The target was the bacterial endoribonuclease L-PSP.

Target sequence: MDAVRIKTTPDPMEPFCLSQAFRIGDMVMVSGQAAITKEGELAGVGDFHRQAEQTFANLEEVLEAAGSSLDQVVKVTIYLTDMSHFEDIIALRQKYFSAPYPADTIVEVSSLALPELEIEIEATALVDGKTVNS

Starting binder, a nanobody numbered sequentially along its chain: QLQLVESGGGLVQAGGSLRLSCTASGFRILMGWFRQGPGKEREFVASIHLLLSKIYYADSVKGRFTISRDNAKNTLYLQMNSLKSEDTAVYYCATPKLPTTDLTNLELYGYWGKGTRVTVSS

The two are predicted to dock like this:
Amino acid sequence: MDAVRIKTTPDPMEPFCLSQAFRIGDMVMVSGQAAITKEGELAGVGDFHRQAEQTFANLEEVLEAAGSSLDQVVKVTIYLTDMSHFEDIIALRQKYFSAPYPADTIVEVSSLALPELEIEIEATALVDGKTVNS
Amino acid sequence: QLQLVESGGGLVQAGGSLRLSCTASGFRILMGWFRQGPGKEREFVASIHLLLSKIYYADSVKGRFTISRDNAKNTLYLQMNSLKSEDTAVYYCATPKLPTTDLTNLELYGYWGKGTRVTVSS
């Protein structure tokens, strides 16, 4: 079973020697997305919610390139630099995902790739399936 | 639209110093200085890449010029010391349109300021 590289046009991660995602069968593994646009701008410095919006926009774009969508995400890891945003994360899950919500790890880290970054999200999603309640 | 505004140019005696500033309307991860002397093509001077934590200088200015950045003010600086007549040029602040690890390639820089003139008299 081959892993197929997924990329957008342009691919902002390629110059830094990593891939945006790999598709393996009916699953896609997506690199952590942060509030950096494909033009190399950090969006929302000092504005957690603006950074979250850009992060989800980036994540959605990569998922769409893989033939997936936010509705097909089954696992996320959410990296924060300040866990006081925990209630904000509950609201973001409700806004961008739908029940049944993804399996989720949330963690506070001392820093992301730049000190101005406040949130990063990596995801695993289905391509040709959907989540079901049991 | 991203805007880059340079300031700090002027007339200075050889051996003197000037500090150029560039204020950007958006937070750019890679920014640089270029210059165009009379009758010459635009050339690379210095750049700073925040993710790579790297600074690069053209050989002609290394040791005399220092690039720095105030991230809180979104402002790029060029401290120019020991100025020579060949440093006479219009100095441009610039940033690429797309992420890159190539800090010096003029063709990758797609956003440019209007420039600020530096004249070094003997």
């Amino acid at each position: 079973m081959d892993a197929v590289r997924i990329k957008t046009t342009p691919d902002p991660m390629e110059p830094f020697c990593l891939s945006q995602a790999f598709r393996i069968g009916d699953m896609v593994m997506v690199s952590g997305q942060a509030a950096i646009t494909k033009e190399g701008e950090l969006a929302g410095v000092g504005d957690f919610h603006r950074q979250a919006e850009q992060t989800f926009a980036n994540l959605e774009e990569v998922l769409e390139a893989a033939g997936s969508s936010l509705d097909q995400v089954v696992k996320v890891t959410i990296y924060l630099t300040d866990m006081s945003h925990f209630e904000d994360i509950i609201a973001l899950r409700q806004k961008y995902f739908s029940a049944p919500y993804p399996a989720d790890t949330i963690v506070e880290v001392s820093s992301l790739a730049l000190p101005e970054l406040e949130i990063e999200i990596e995801a695993t999603a289905l391509v040709d399936g959907k989540t079901v309640n049991s | 639209q991203l805007q880059l505004v340079e300031s700090g140019g002027g007339l200075v005696q050889a051996g003197g110093s000037l500090r150029l500033s560039c204020t950007a309307s958006g937070f750019r991860i890679l920014m640089g200085w270029f210059r165009q002397g009379p009758g010459k093509e635009r050339e690379f001077v210095a750049s700073i890449h925040l993710l790579l934590s790297k600074i690069y200088y053209a050989d002609s200015v290394k040791g005399r010029f220092t690039i720095s950045r105030d991230n809180a003010k979104n402002t790029l600086y060029l401290q120019m010391n020991s100025l020579k007549s060949e440093d006479t040029a219009v100095y441009y602040c610039a940033t690429p349109k797309l992420p890159t690890t190539d800090l010096t390639n003029l063709e990758l820089y797609g956003y440019w300021g209007k420039g600020t003139r530096v004249t070094v008299s003997s």

All structures and effects on binding described here were computed, and should be read as plausible estimates rather than measurements.

## Mutant 1: Leu50Val

Replacing the binder's Leu50 with valine gave a far lower predicted affinity than that of the starting design, which remained the parent sequence. Leucine had only grazed the target's Leu114, yet with the shorter, β-branched valine the nanobody could not be placed reliably. So slight a contact did not explain so large a loss.

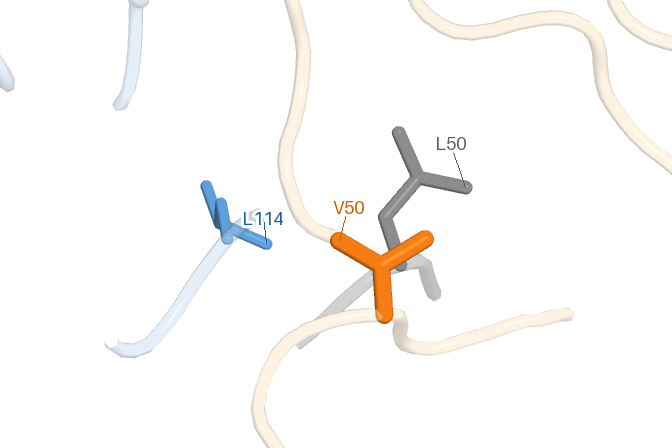
The Leu50Val site beside target Leu114, with the old side chain in gray, the new one in orange and the target residue in blue. Only one of the repeated predictions is pictured each time, with dashes for its possible hydrogen bonds; only those that persist from model to model count as bonds in the text.

## Mutant 2: Leu50Glu

Leu50Glu also came out far behind in the prediction. The glancing contact with target Leu114 again gave way to an uncertain binding geometry. Since neither a smaller hydrophobic residue nor a charged one could stand in for it, Leu50 may have helped to shape the binder's own surface.

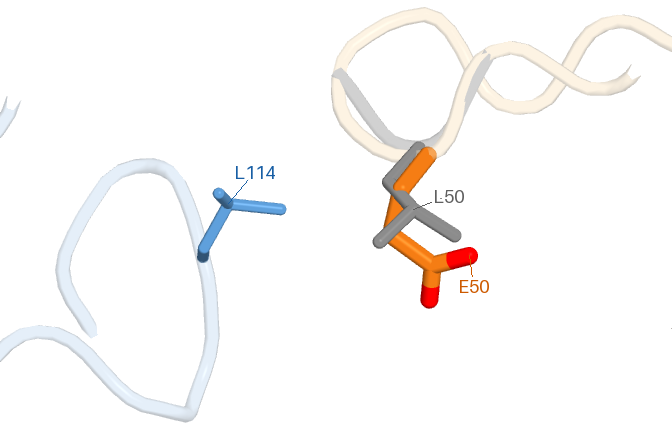
Leu50Glu superimposed on the parent pose, near target Leu114.

## Mutant 3: Phe27Tyr

The Phe27Tyr mutant scored about level with the parent sequence and was not retained. Phenylalanine lay against the target's Leu42, Val45 and Glu116, with a main-chain hydrogen bond to Leu42. Tyrosine preserved all of this and added a hydrogen bond to Glu116, while binder Ile29 gained packing and a backbone hydrogen bond with target Gly40. The new bonds may merely have repaid the cost of stripping water from their partners.

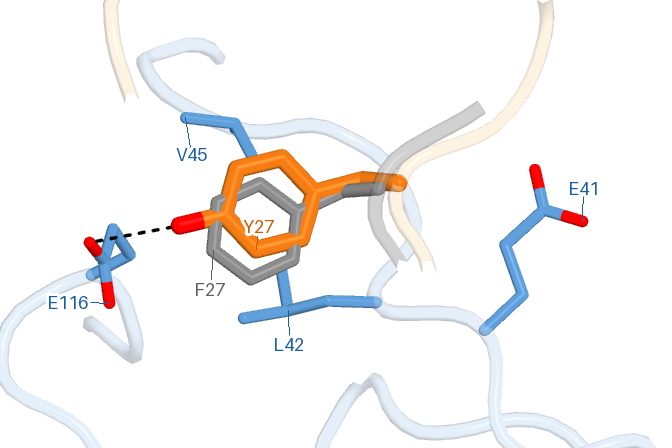
Phe27Tyr among target Glu41, Leu42, Val45 and Glu116.

## Mutant 4: Ile29Gln

Predicted affinity was lower with Ile29Gln. Isoleucine had rested on the target's Ile36 and Leu114, whereas glutamine lay against Gly40 and hydrogen-bonded to its backbone. Binder Pro99 also lost its packing against target Lys38. A polar bond was apparently a poor exchange for contact with an aliphatic patch.

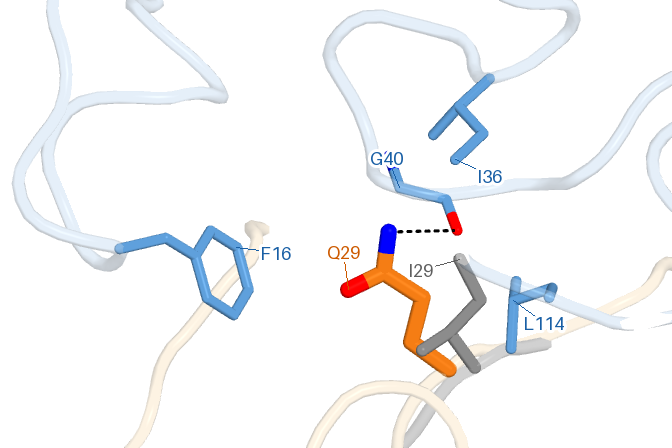
Ile29Gln with target Phe16, Ile36, Gly40 and Leu114.

## Mutant 5: Leu98Glu

Leu98Glu scored far below the parent sequence. Leucine had covered the ring of target Pro10, and the mutant had no dependable binding mode. A carboxylate is a poor partner for a nonpolar ring, and repulsion from the target's nearby Glu39 may have added to the penalty.

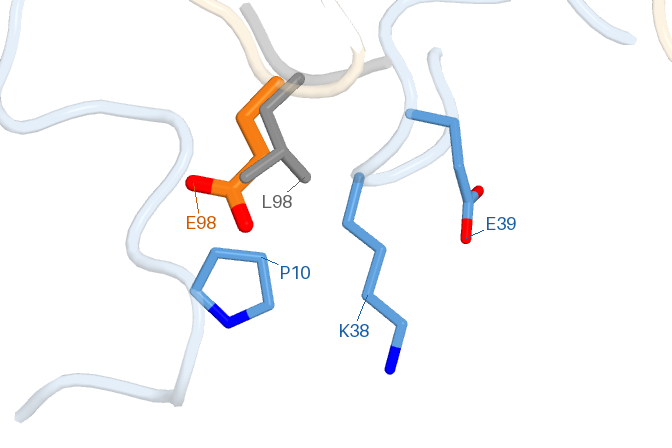
Leu98Glu near target Pro10, Lys38 and Glu39.

## Mutant 6: Leu98Gly

With Leu98Gly, predicted affinity was again far lower. The side chain that had met target Pro10 was gone, and the arrangement of the complex became uncertain. Unfavorable charge could not account for this result, which suggested that the position needed a side chain for packing, or tolerated the backbone freedom of glycine poorly.

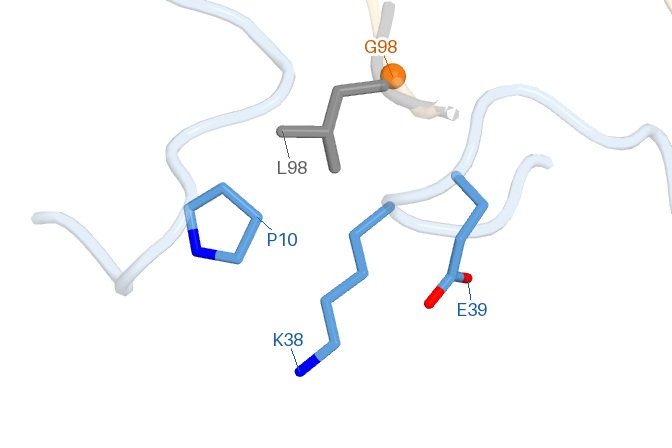
Leu98Gly overlaid on the parent pose, with target Pro10, Lys38 and Glu39.

## Mutant 7: Lys97Ala

Lys97Ala came out ahead in the prediction and became the new parent sequence. Lysine and alanine alike only brushed the target's Glu39, so direct contacts offered no explanation. A small side chain may have let the binder's loop settle more easily against the target.

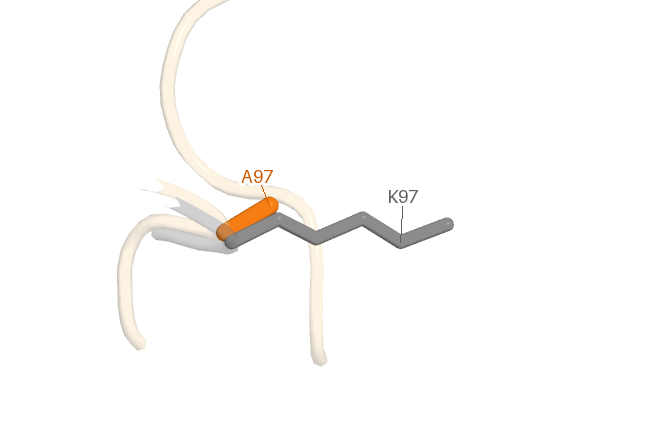
The Lys97Ala site, with no target residue close enough to be drawn.

## Mutant 8: Arg28Tyr

Arg28Tyr scored below the parent sequence, which now carried Ala97. Arginine had formed a salt bridge with target Glu41 and a hydrogen bond to the backbone of Glu39, while tyrosine simply leaned on Glu41. Target Gly40 gained a backbone hydrogen bond with binder Ile29 but lost its packing with binder Pro99. A neutral ring seemed unable to replace a positive charge on this acidic stretch.

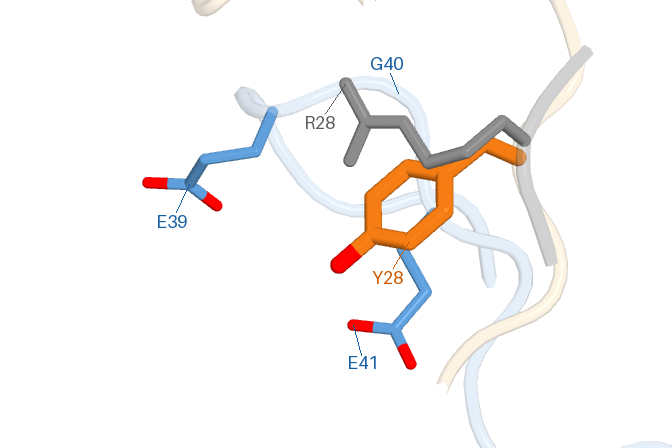
Arg28Tyr beside target Glu39, Gly40 and Glu41.

## Mutant 9: Pro99Arg

The Pro99Arg mutation left predicted affinity far lower. Proline had nestled against the target's Pro12 and the loop of Lys38, Glu39 and Gly40; with arginine, no well-defined complex emerged. The long, charged side chain was probably difficult to accommodate in so close a fit.

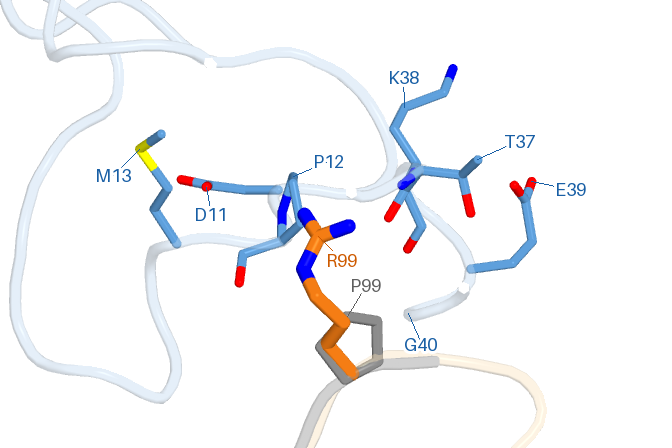
Pro99Arg placed on the parent pose, with target Asp11 to Met13 and Thr37 to Gly40.

## Mutant 10: Ile29Leu

Ile29Leu left predicted affinity essentially unchanged, and isoleucine was kept. Both isomers reached the target's Ile36 and Leu114. At this size, hydrophobic character appeared to matter more than the position of the branch.

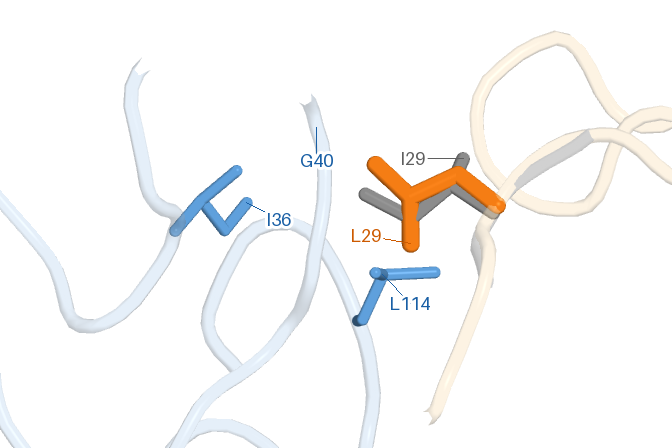
Ile29Leu with target Ile36, Gly40 and Leu114.

## Mutant 11: Arg28His

The Arg28His mutant fell behind in the prediction. Like tyrosine, histidine rested against target Glu41 without the salt bridge or the hydrogen bond to the Glu39 backbone. Binder Ile29 meanwhile exchanged its contact with target Leu114 for packing and a backbone hydrogen bond with Gly40. Histidine is shorter than arginine and mostly uncharged at neutral pH, so both replacements pointed to a need for charge and reach.

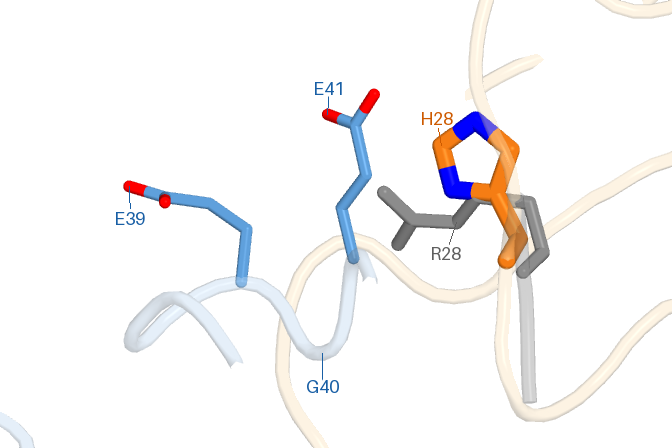
Arg28His alongside target Glu39, Gly40 and Glu41.

## Mutant 12: Ile29Val

Ile29Val scored far below the parent sequence. Where isoleucine had packed against target Ile36 and Leu114, valine only skimmed Gly40 and Leu114. One carbon smaller than isoleucine or leucine, it seemed too short to span the gap. It also lacked the hydrogen bond made by glutamine, which may explain why the more conservative mutation cost more.

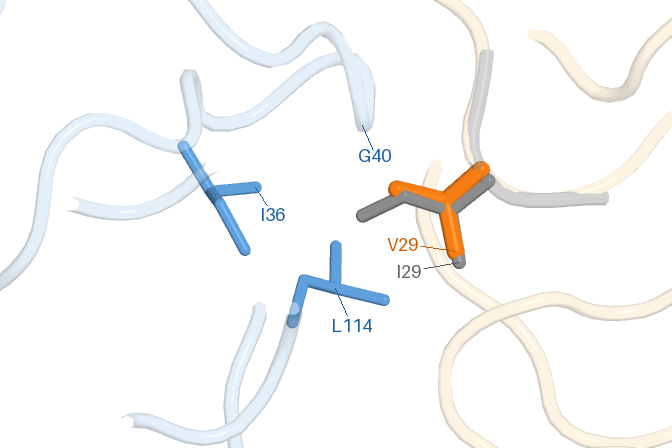
Ile29Val near target Ile36, Gly40 and Leu114.

## Mutant 13: Ser53Arg

Predicted affinity was higher with Ser53Arg, which joined Lys97Ala in the parent sequence. Serine had made no persistent contact with the target, whereas arginine just reached Ala113. A long hydrogen-bond donor may have extended the edge of the interface, although so light a contact explained the gain only in part.

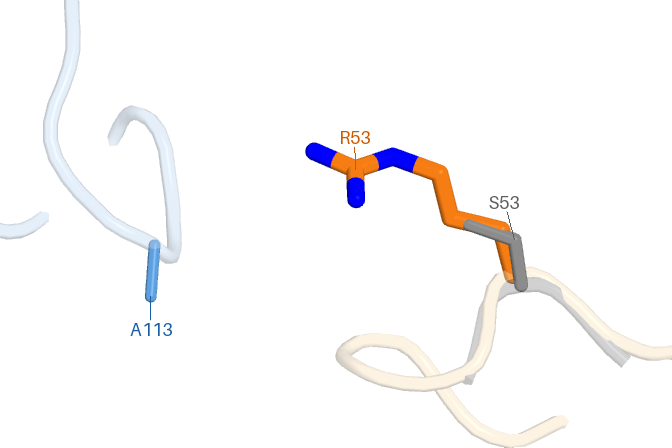
Ser53Arg next to target Ala113.

## Mutant 14: Leu51Lys

Leu51Lys came out far behind the updated parent sequence in the prediction. Leucine had sat among the target's Phe16, Ala113 and Leu114, and the lysine mutant found no convincing placement. Burying an ammonium group among these nonpolar residues would presumably cost hydration without supplying a countercharge.

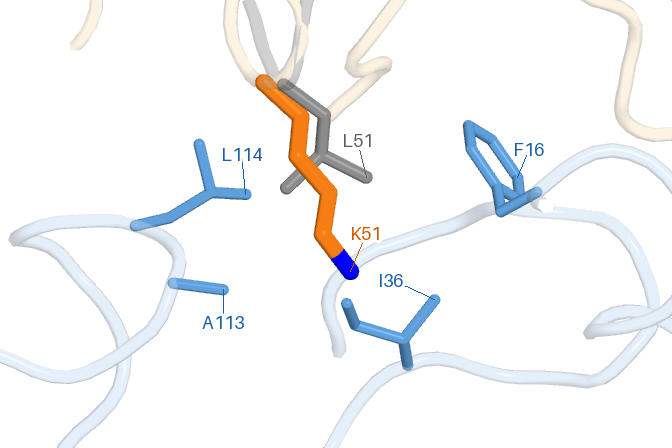
Leu51Lys superimposed on the parent pose, among target Phe16, Ile36, Ala113 and Leu114.

## Mutant 15: Leu98Arg

Leu98Arg scored on a par with the parent sequence and was not carried forward. Arginine lay against target Pro10 as leucine had. Elsewhere, binder Arg28 gained packing with target Glu41, and binder Pro99 lost it with target Glu39. The methylene groups of arginine probably supplied the surface that glycine lacked, without the negative charge of glutamate.

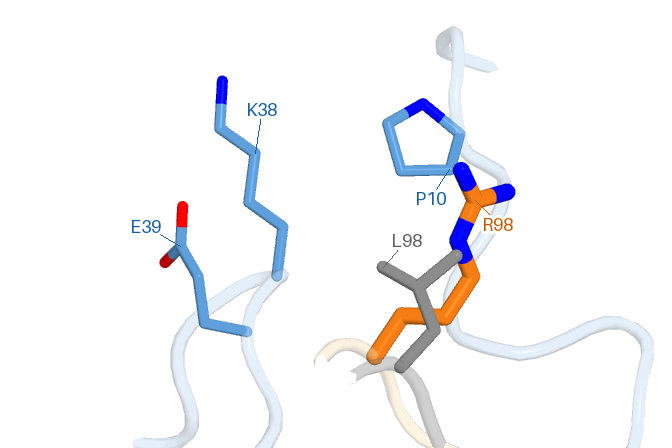
Leu98Arg with target Pro10, Lys38 and Glu39.

## Mutant 16: Pro99Asp

Pro99Asp lowered the predicted affinity. In this parent, proline touched target Pro12, Phe16, Lys38, Glu39 and Gly40. Aspartate kept the packing with Phe16 and Gly40 and formed a main-chain hydrogen bond with Lys38, but gave up the rest. Binder Ile29 gained packing and a backbone hydrogen bond with target Gly40, and binder Leu52 replaced Leu51 against target Phe16. The added bonds apparently did not offset the lost packing and a charge placed beside nonpolar rings.

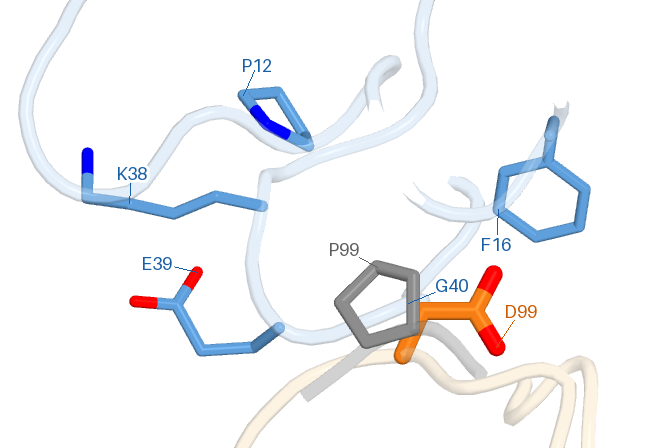
Pro99Asp among target Pro12, Phe16, Lys38, Glu39 and Gly40.

## Mutant 17: Phe27Trp

The Phe27Trp mutant scored below the parent sequence. Tryptophan still covered target Leu42, Val45 and Glu116 and also reached Leu114, but the main-chain hydrogen bond to Leu42 disappeared, as did the contact of binder Ile29 with target Leu114. The larger indole may have displaced a backbone that phenylalanine and tyrosine both left in register.

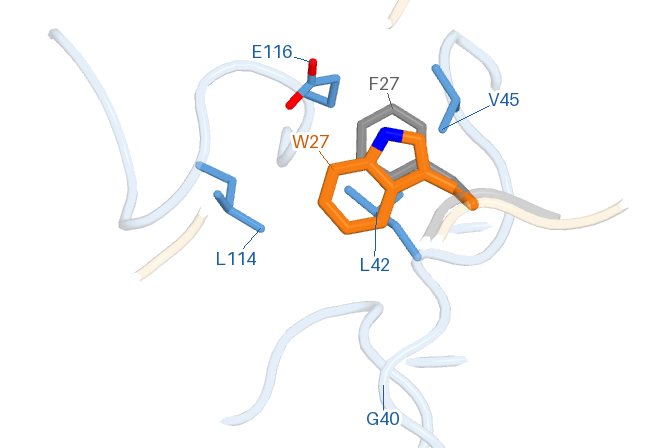
Phe27Trp with target Gly40, Leu42, Val45, Leu114 and Glu116.

## Mutant 18: Pro99Leu

Pro99Leu came out ahead in the prediction and was kept. Leucine retained packing with target Pro12, Phe16 and Gly40, though not with Lys38 or Glu39, and formed a main-chain hydrogen bond with Lys38. Binder Ile29 traded target Leu114 for packing and a backbone hydrogen bond with Gly40, binder Leu51 reached target Ile36, and binder Asn71 lost a hydrogen bond to target Glu116.

Replacing proline frees a backbone NH, but aspartate had bonded to Lys38 too and still scored lower. The advantage of leucine probably lay in combining that bond with an uncharged side chain suited to the target's Pro12 and Phe16, which neither aspartate nor arginine offered.

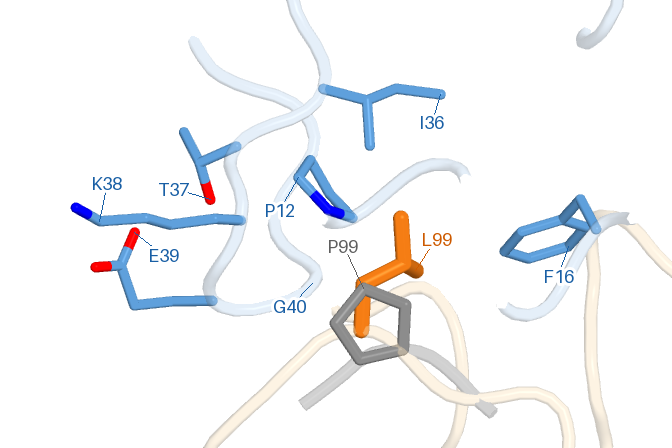
Pro99Leu with target Pro12, Phe16 and Ile36 to Gly40.

## The resulting design

The best design carried Ser53Arg, Lys97Ala and Pro99Leu, and its predicted affinity was far higher than that of the starting nanobody. Its interface with the target's loops was modelled with confidence, and in it binder Arg53 donated a hydrogen bond to the backbone of target Ala113.

Final sequence: QLQLVESGGGLVQAGGSLRLSCTASGFRILMGWFRQGPGKEREFVASIHLLLRKIYYADSVKGRFTISRDNAKNTLYLQMNSLKSEDTAVYYCATPALLTTDLTNLELYGYWGKGTRVTVSS

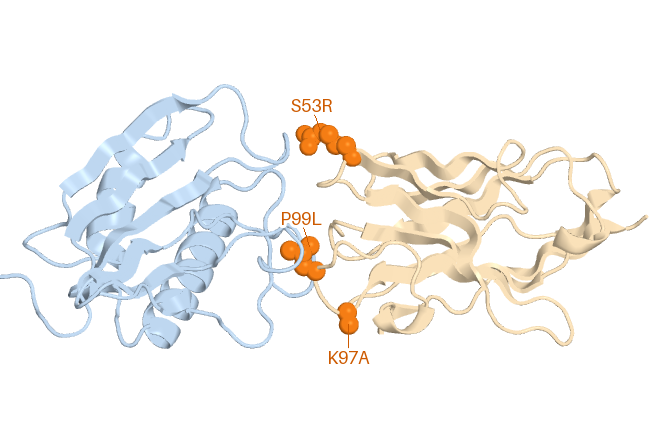
The whole final complex, with the target in pale blue, the binder in pale orange and the side chains introduced by Ser53Arg, Lys97Ala and Pro99Leu as orange spheres.

## What the target wanted from a binder

The predictions favored a hydrophobic center of closely matched size. Binder position 29 called for isoleucine or leucine against target Ile36, and position 51 for leucine among target Phe16, Ile36, Ala113 and Leu114. Leucine did best at 99, against target Pro12 and Phe16, and also at 50, despite little direct contact. Position 27 suited phenylalanine or tyrosine over target Leu42 and Val45, and position 98 accepted leucine or arginine on target Pro10. Binder His49, Leu52 and Thr101 also gathered around target Phe16 but were not varied.

Around this center, the predictions preferred arginine at 28 to pair with target Glu41, arginine at 53 to reach the backbone of target Ala113, and alanine over lysine at 97. They disfavored the charged residues tried at 50, 51 and 99, valine at 29 or 50, glutamine at 29, glutamate or glycine at 98, tryptophan at 27, and aromatic rings in place of Arg28. Additional hydrogen bonds to the target's Lys38 and Gly40 were not enough to raise predicted affinity when the hydrophobic fit or the salt bridge was sacrificed.